The surface this nanobody covers is a mostly helical face of a helix-turn-helix protein from Dermacoccaceae, where a hydrophobic patch lies among acidic side chains. All structures and binding effects described here come from computation, and none has been measured at the bench.

Target sequence: MKTSKAAAPSESAVARLIGESRLMVLVAAQQPRTTSELADACFMSAPSASRHAAVLREAGLISSTRCGQTVVHAMTQLGALLLCGMNGC

Starting nanobody: QVQLQESGGGLVQAGGSLRLSCAVSGSVRRIMVMDWYRQAPGKQRELVASLGTGGNTYYADSVKGRFTITRDNAKNTVYLQMNSLKPEDTAVYYCHALVILPGPELRFGSYWGQGTQVTVSS

Predicted complex (target, then binder):
Amino acid sequence: MKTSKAAAPSESAVARLIGESRLMVLVAAQQPRTTSELADACFMSAPSASRHAAVLREAGLISSTRCGQTVVHAMTQLGALLLCGMNGC
Amino acid sequence: QVQLQESGGGLVQAGGSLRLSCAVSGSVRRIMVMDWYRQAPGKQRELVASLGTGGNTYYADSVKGRFTITRDNAKNTVYLQMNSLKPEDTAVYYCHALVILPGPELRFGSYWGQGTQVTVSS
């Protein structure tokens, strides 16, 4: 049985795959953040951040949890693996 | 090459004030977020305050109304003004930055300072 380490994807390649804006939202979600906090960190509108977060959630890269009156987004283990490839984990 | 240097910690009486500074050196394309965390002995590190590129702020409930995070864009420095300090605020305070690195391609960096001790005596 052959085992090998595949080369980690570059951030540029991942950006081309999922879009720069969506990748920024994923990266910002490494720490738990509300939609407005994601929008601010990524310098985008709250509706845009919400749309990106929804796609990332549906893809399993972030989870969204209600905390009181707000929704908090946080990166999942799958999302961490994607970023780990970019950061060389 | 990106480095964060905290300063301004020290010993202060309860009810007093301190201002922490975090200077970012090195080349970045954009700072996405500047955060202050703290860690008290025997406790997990906790997010205290955050400031995003668009100027939106976040504060932990335990510090709301007492702490203020601000940025001096000209000096690439963020500050944490800490008022009405309590013994419970005693901790090592860490600056953290999430940045976009220079160059034509989108690349990120996550950087931490070494920490500065804040001790609030009763």

Numbering runs sequentially along each chain, with no antibody scheme. At the start, the binder's CDR3 lies across target L23, M24 and V27 and reaches E11, S12 and E20. CDR2 sits against target E37, D40 and F43, while CDR1 meets R33 and A41. Binder D35 forms a salt bridge with target R33, and framework Y37 hydrogen-bonds to target Q31. Every change is made in the binder, on the current lead, which is initially this starting design.

The first step changes R to V at position 107 and F to W at position 108, both in CDR3. What this produces, as predicted, is much weaker binding. R107 rests against target E11, while F108 bonds to E11 through its backbone and lays its ring over L23, M24 and V27. The variant cannot be placed reliably. Losing a positive charge near E11 or crowding the patch with a larger ring could each be responsible.

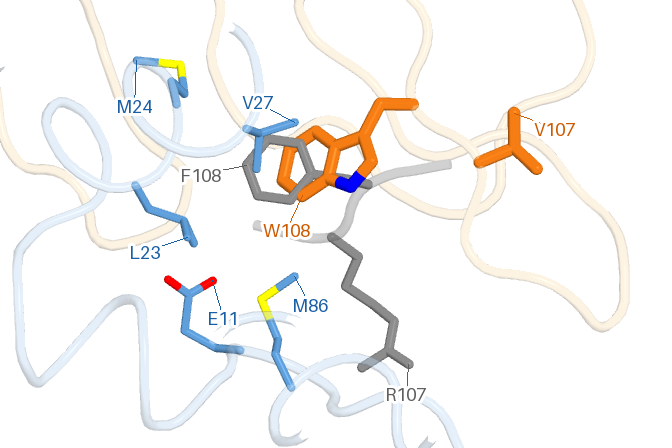
R to V at 107 and F to W at 108 near target E11, L23, M24 and V27, with old side chains gray, new ones orange and target residues blue. Throughout, dashed lines are the polar contacts of just the one model drawn; a bond that most other predictions lack is treated as absent in the text.

Changing R to I at position 30 and M to I at position 32, in CDR1, likely makes the nanobody a far looser binder. In the lead, R30 only grazes target F43 and M32 leans on A41. No trustworthy pose emerges afterward. Branched isoleucines may fit less easily than these long, flexible side chains, though their effects cannot be separated.

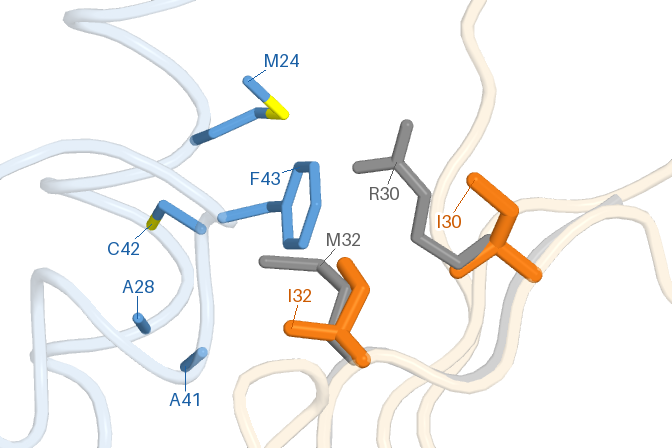
R to I at 30 and M to I at 32, laid onto the earlier pose beside target M24, A41 and F43.

With V to I at position 33, also in CDR1, the complex is predicted to bind less tightly than the lead. Both side chains touch target R33 and A41, so the extra carbon finds no new partner. Binder E105 also loses contact with target S12, perhaps through a small shift of the whole nanobody.

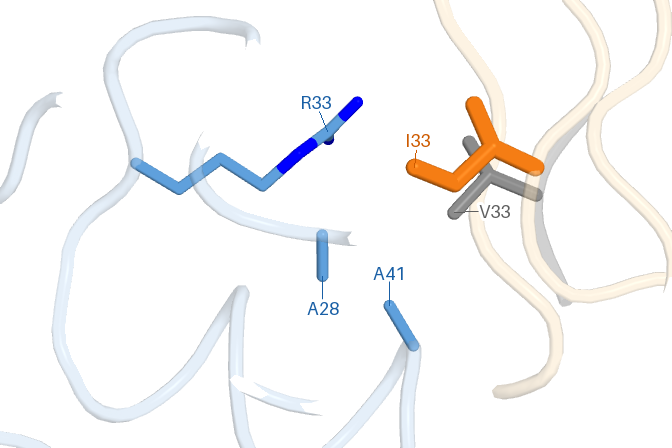
V to I at 33, with target A28, R33 and A41.

Following L to S at position 98 and F to E at position 108, the modelled complex shows severely impaired binding. Both original CDR3 residues cover target V27, with F108 also covering L23 and M24, and the variant has no dependable pose. The pair probably strips away hydrophobic cover while bringing a negative charge close to target E11.

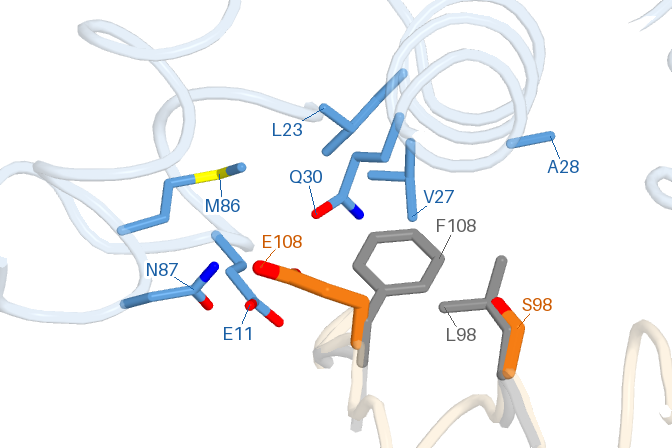
L to S at 98 and F to E at 108, overlaid on the earlier pose near target E11, L23 and V27.

M to Y at position 32 in CDR1, with G to K at position 54 in CDR2, likely disfavors complex formation strongly. In the lead, M32 touches target A41 and the G54 backbone hydrogen-bonds to D40. Both changes add bulk, but without a credible pose for the variant, neither can be singled out.

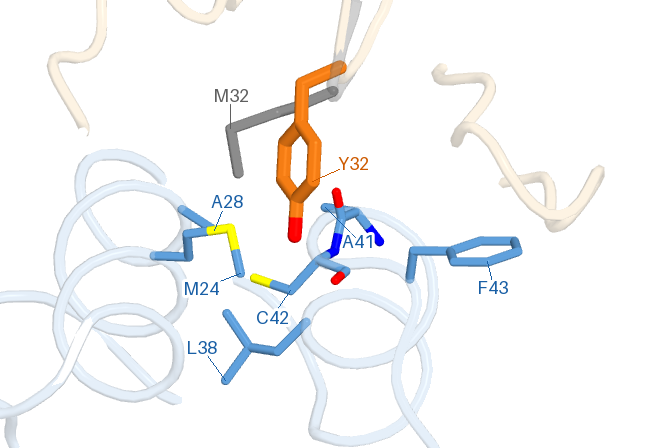
M to Y at 32, laid onto the earlier pose among target M24, A41, C42 and F43.

What G to A at position 52 and T to S at position 53 produce in the model is tighter binding. In this part of CDR2, G52 hardly reaches target D40, whereas A52 sits against D40 and A41. S53 keeps threonine's contact with F43 and adds a hydrogen bond to the D40 backbone. Binder N56 gains contacts with S36 and E37 and a further bond to D40, although G54 gives up one of its own. The loop seems to seat more snugly, and the pair goes forward as the current lead.

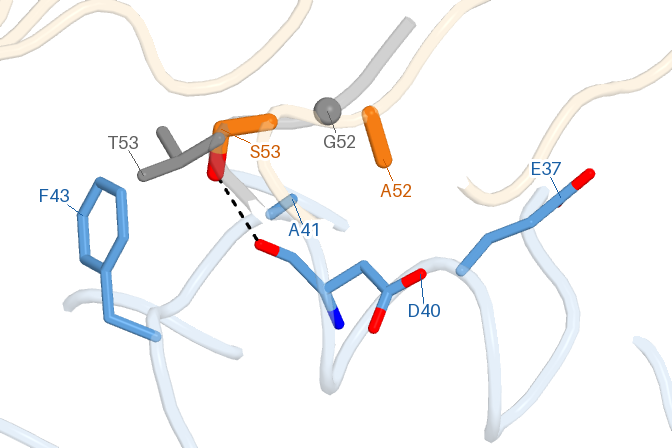
G to A at 52 and T to S at 53, with target E37, D40, A41 and F43.

R to K at position 30, together with N to E at position 56 in CDR2, likely makes the nanobody a much looser binder than this new lead. R30 now lies against target F43, and N56 touches S36, E37 and D40, hydrogen-bonding to D40. The variant's placement is uncertain. Glutamate beside two target acids suggests repulsion, though the lysine may contribute.

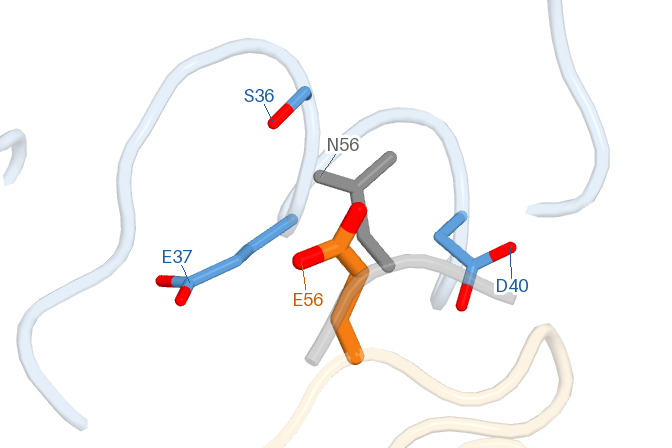
N to E at 56, beside target S36, E37 and D40.

The variant with R to H at position 30 and F to H at position 108 is predicted to bind about as tightly as the lead, which stays. H30 still meets target F43. H108 lets go of L23 and M24 but keeps V27 and the backbone bond to E11, adding another hydrogen bond to E11 and contact with L83. Binder M32 moves from F43 toward V27, and I100 also leaves F43. Polar gains may be offsetting hydrophobic losses.

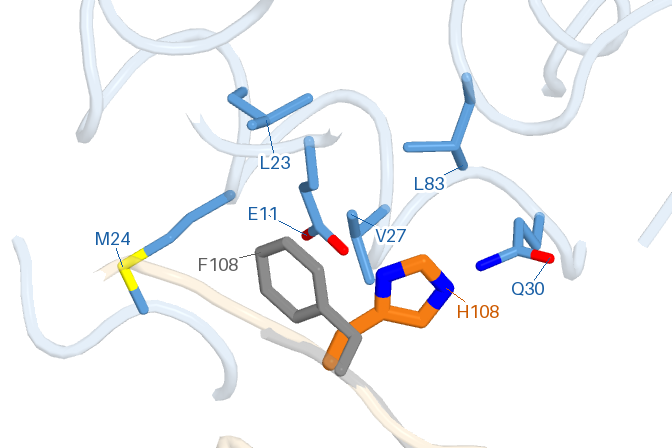
F to H at 108, with target E11, L23, M24, V27 and L83.

Following N to Q at position 56, the computed complex shows impaired binding. Glutamine still touches target E37 and D40 and keeps the backbone bond, but loses S36 and the side-chain bond to D40. The bonds from binder G54 and G55 to D40 rearrange, and M32 leaves A41. One extra methylene apparently puts the amide out of position.

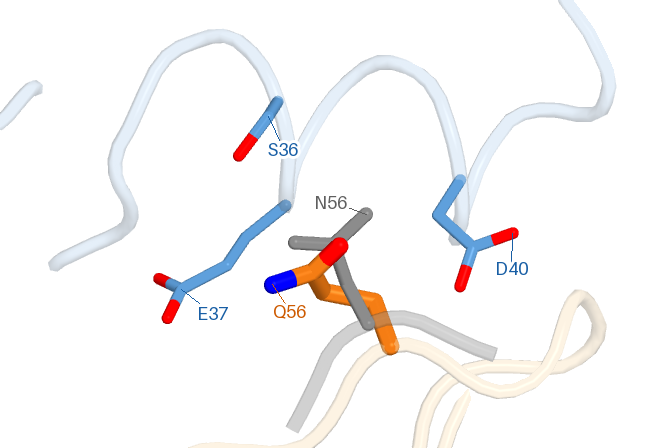
N to Q at 56, next to target S36, E37 and D40.

S to A at position 53, with L to Y at position 106 in CDR3, likely disfavors complex formation by a wide margin. Alanine keeps target F43 but has no hydroxyl for the D40 backbone. L106 spans target E20, L23 and M24, whereas tyrosine touches only E20. Binder N56 and I100 lose contacts too. Both loops give something up, so either change could account for the drop.

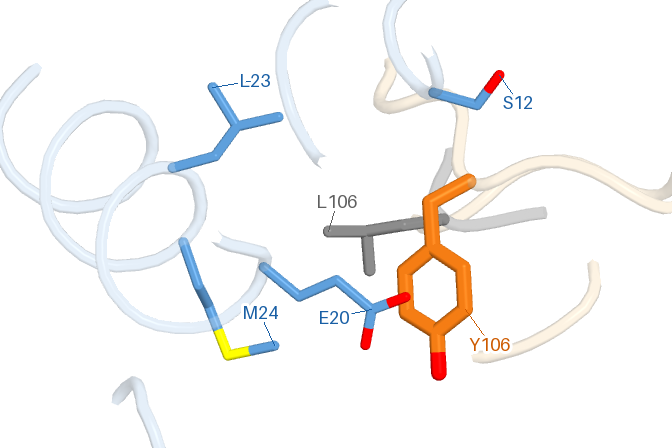
L to Y at 106, with target S12, E20, L23 and M24.

What S to Y at position 50 and G to R at position 54 produce is essentially unaltered predicted binding, so the lead stays. These CDR2 changes do make new contacts. S50 only brushes target R33, while Y50 touches and hydrogen-bonds to E37. R54 trades glycine's backbone bond with D40 for contact with F43 and a bond to the M44 backbone. However, binder A52 leaves A41 and N56 leaves S36 and E37, which may cancel the gains.

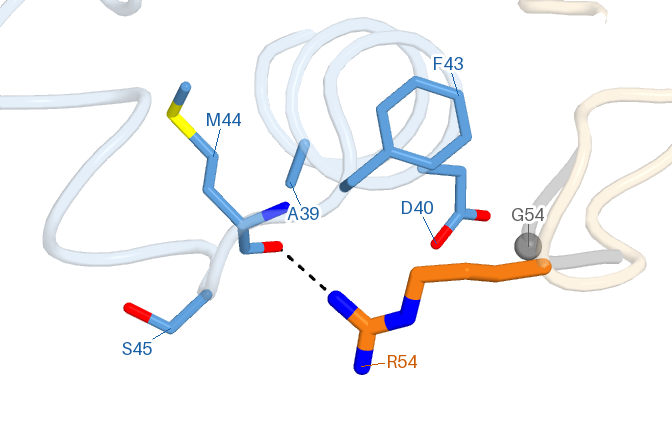
G to R at 54, near target D40, F43 and M44.

G to Y at position 54, on its own, likely makes the nanobody a far looser binder. G54 pairs backbone to backbone with target D40, and the tyrosine variant yields no reliable pose. Since arginine is accommodated here alongside Y50, a side chain is possible, but a rigid ring may be hard to fit into this turn.

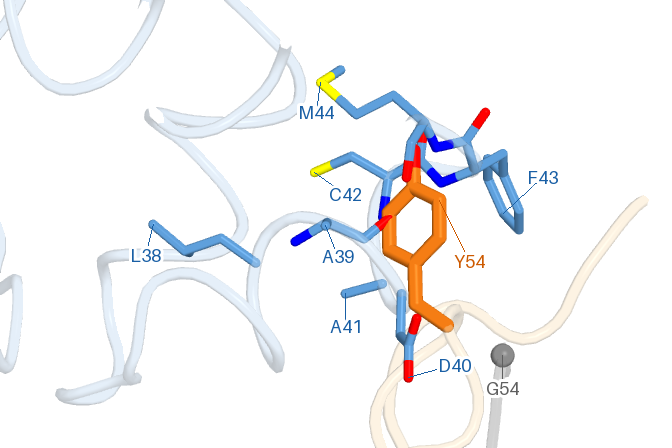
G to Y at 54, overlaid on the earlier pose near target D40, F43 and M44.

With R to F at position 30, the complex is predicted to bind far less tightly than the lead. Phenylalanine touches target F43 just as arginine does, so the local contact does not explain the result. The losses appear elsewhere: binder M32 leaves F43, and N56 loses S36 and a hydrogen bond to D40. New backbone bonds from G54 and G55 to D40 apparently fail to compensate.

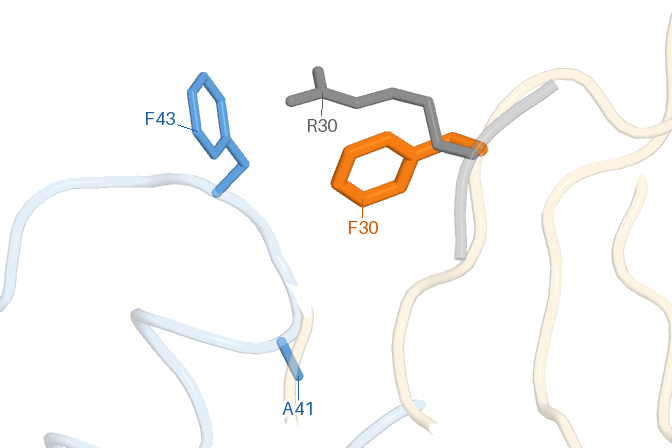
R to F at 30, with target A41 and F43.

Following N to D at position 56, the modelled complex shows badly impaired binding. Asparagine donates a hydrogen bond to target D40 and sits beside E37, whereas the aspartate variant cannot be positioned with confidence. The two side chains are nearly the same shape, so the likely problem is replacing a donor with a negative charge that faces acids.

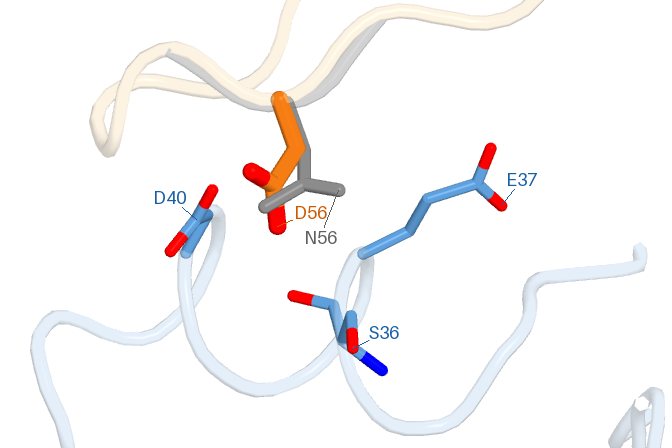
N to D at 56, laid onto the earlier pose by target S36, E37 and D40.

N to H at position 56, with L to F at position 106, likely favors complex formation. H56 keeps target E37 and D40 and the backbone bond to D40, though it loses S36 and asparagine's side-chain bond. F106 retains leucine's contacts with E20, L23 and M24 and extends to A15, while binder M32 gains M24. Fuller hydrophobic cover is a plausible reason, but the credit belongs to the pair, which becomes the current lead.

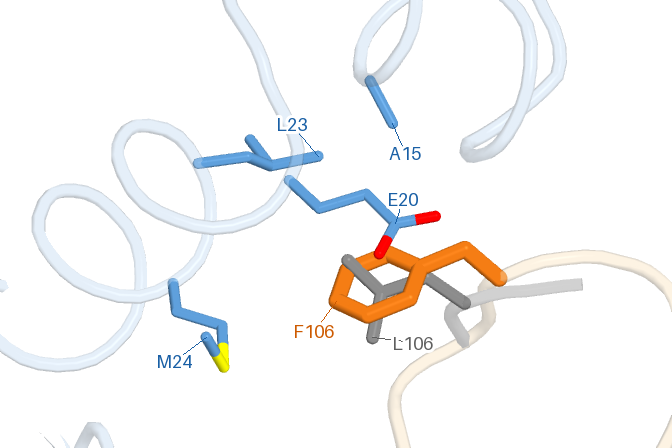
L to F at 106, against target A15, E20, L23 and M24.

What A to L at position 52 produces is, by prediction, tighter binding. Leucine keeps alanine's contacts with target D40 and A41 and also reaches E37. It probably fills spare room along the helix, where even acidic residues offer nonpolar carbons to lean on. This variant takes over as the current lead.

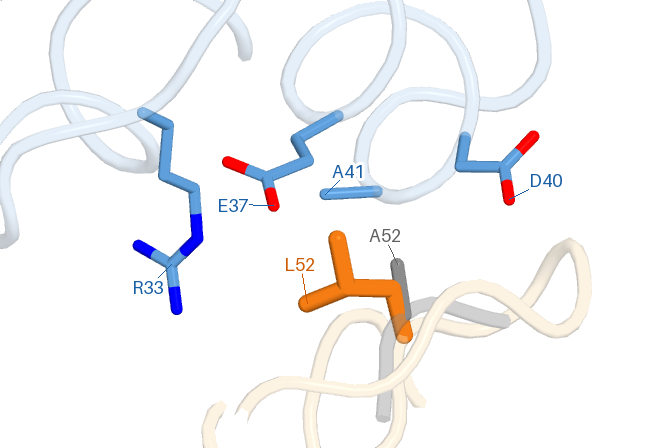
A to L at 52, with target R33, E37, D40 and A41.

G to P at position 55 in CDR2 likely makes the nanobody a much looser binder. Neither residue does more than skim target D40. However, neighboring G54 loses its backbone bond with D40, and I100 leaves F43. Proline restricts the backbone and has no amide hydrogen, so it may distort the turn.

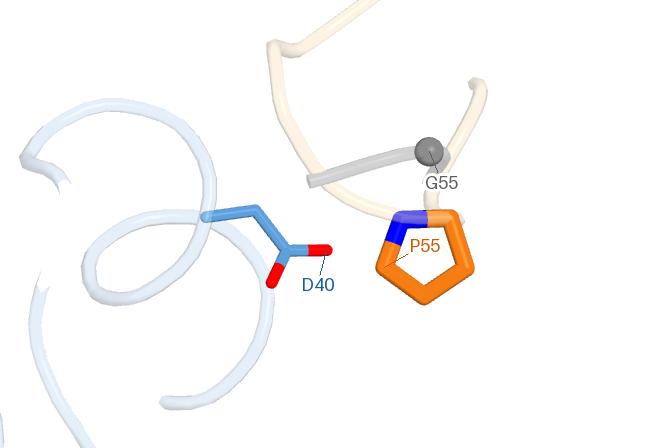
G to P at 55, beside target D40.

The variant with R to W at position 30 is expected to bind less tightly than the lead. Tryptophan adds target M24 and C42 to arginine's contact with F43, while binder S53 gains a bond to the A41 backbone and F108 reaches M86. But M32 and I100 both lose F43, and F108 loses L23. The large ring seems to win its contacts at its neighbors' expense.

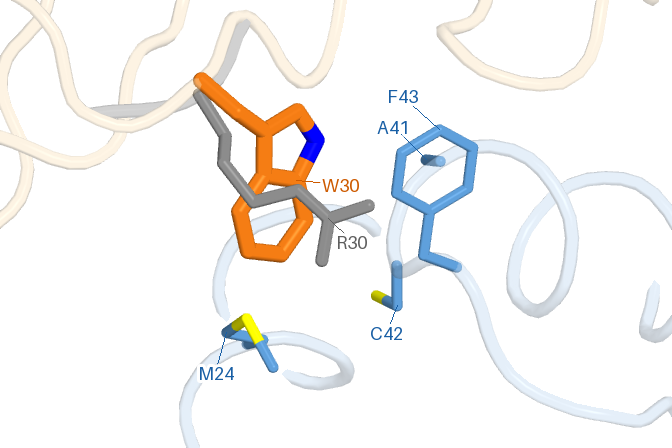
R to W at 30, among target M24, A41, C42 and F43.

Following M to W at position 32 and G to K at position 54, the predicted complex shows greatly impaired binding. W32 keeps target M24, exchanges F43 for V27 and bonds to the A41 backbone. K54 touches D40 and F43 and bonds to the M44 backbone, but glycine's backbone pairing with D40 is gone. Binder I100 loses F43, and F108 slips from M24 toward M86. The added bulk may displace a better arrangement, with neither change tested alone.

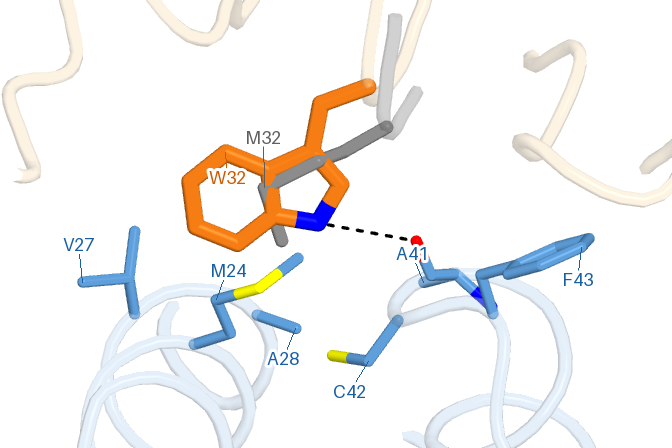
M to W at 32, with target M24, V27, A41 and F43.

The best design overall carries G to L at position 52 (by way of A), T to S at 53, N to H at 56 and L to F at 106. It is predicted to bind far better than the start, with a confidently modelled interface.

Final nanobody: QVQLQESGGGLVQAGGSLRLSCAVSGSVRRIMVMDWYRQAPGKQRELVASLLSGGHTYYADSVKGRFTITRDNAKNTVYLQMNSLKPEDTAVYYCHALVILPGPEFRFGSYWGQGTQVTVSS

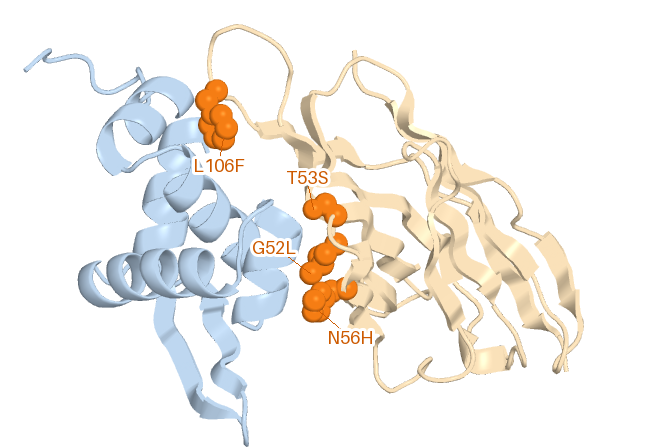
The whole final complex, with the target pale blue, the binder pale orange and side chains that differ from the start as orange spheres.

Around target E37, D40 and A41, the predictions favor a CDR2 with leucine at 52, a small hydroxyl at 53 for the D40 backbone, and glycines at 54 and 55 to preserve the turn. Position 56 does well with asparagine, or with histidine alongside F106. Acids there fare badly, and glutamine also falls short.

Over target L23, M24 and V27, they favor hydrophobic CDR3 side chains: L98, I100, and phenylalanines at 106 and 108, whose backbones also bond to target S12 and E11. Histidine at 108, paired with H30, only breaks even. Target F43 is best served by binder R30, M32 and I100 together, and framework Y37 keeps its bond to Q31.

The changes to avoid, on these predictions, are phenylalanine or tryptophan at 30, isoleucine at 33, tyrosine at 54, proline at 55, and large rings at 32 combined with lysine at 54. Added bulk is favored where it extends a contact while leaving the neighboring ones in place.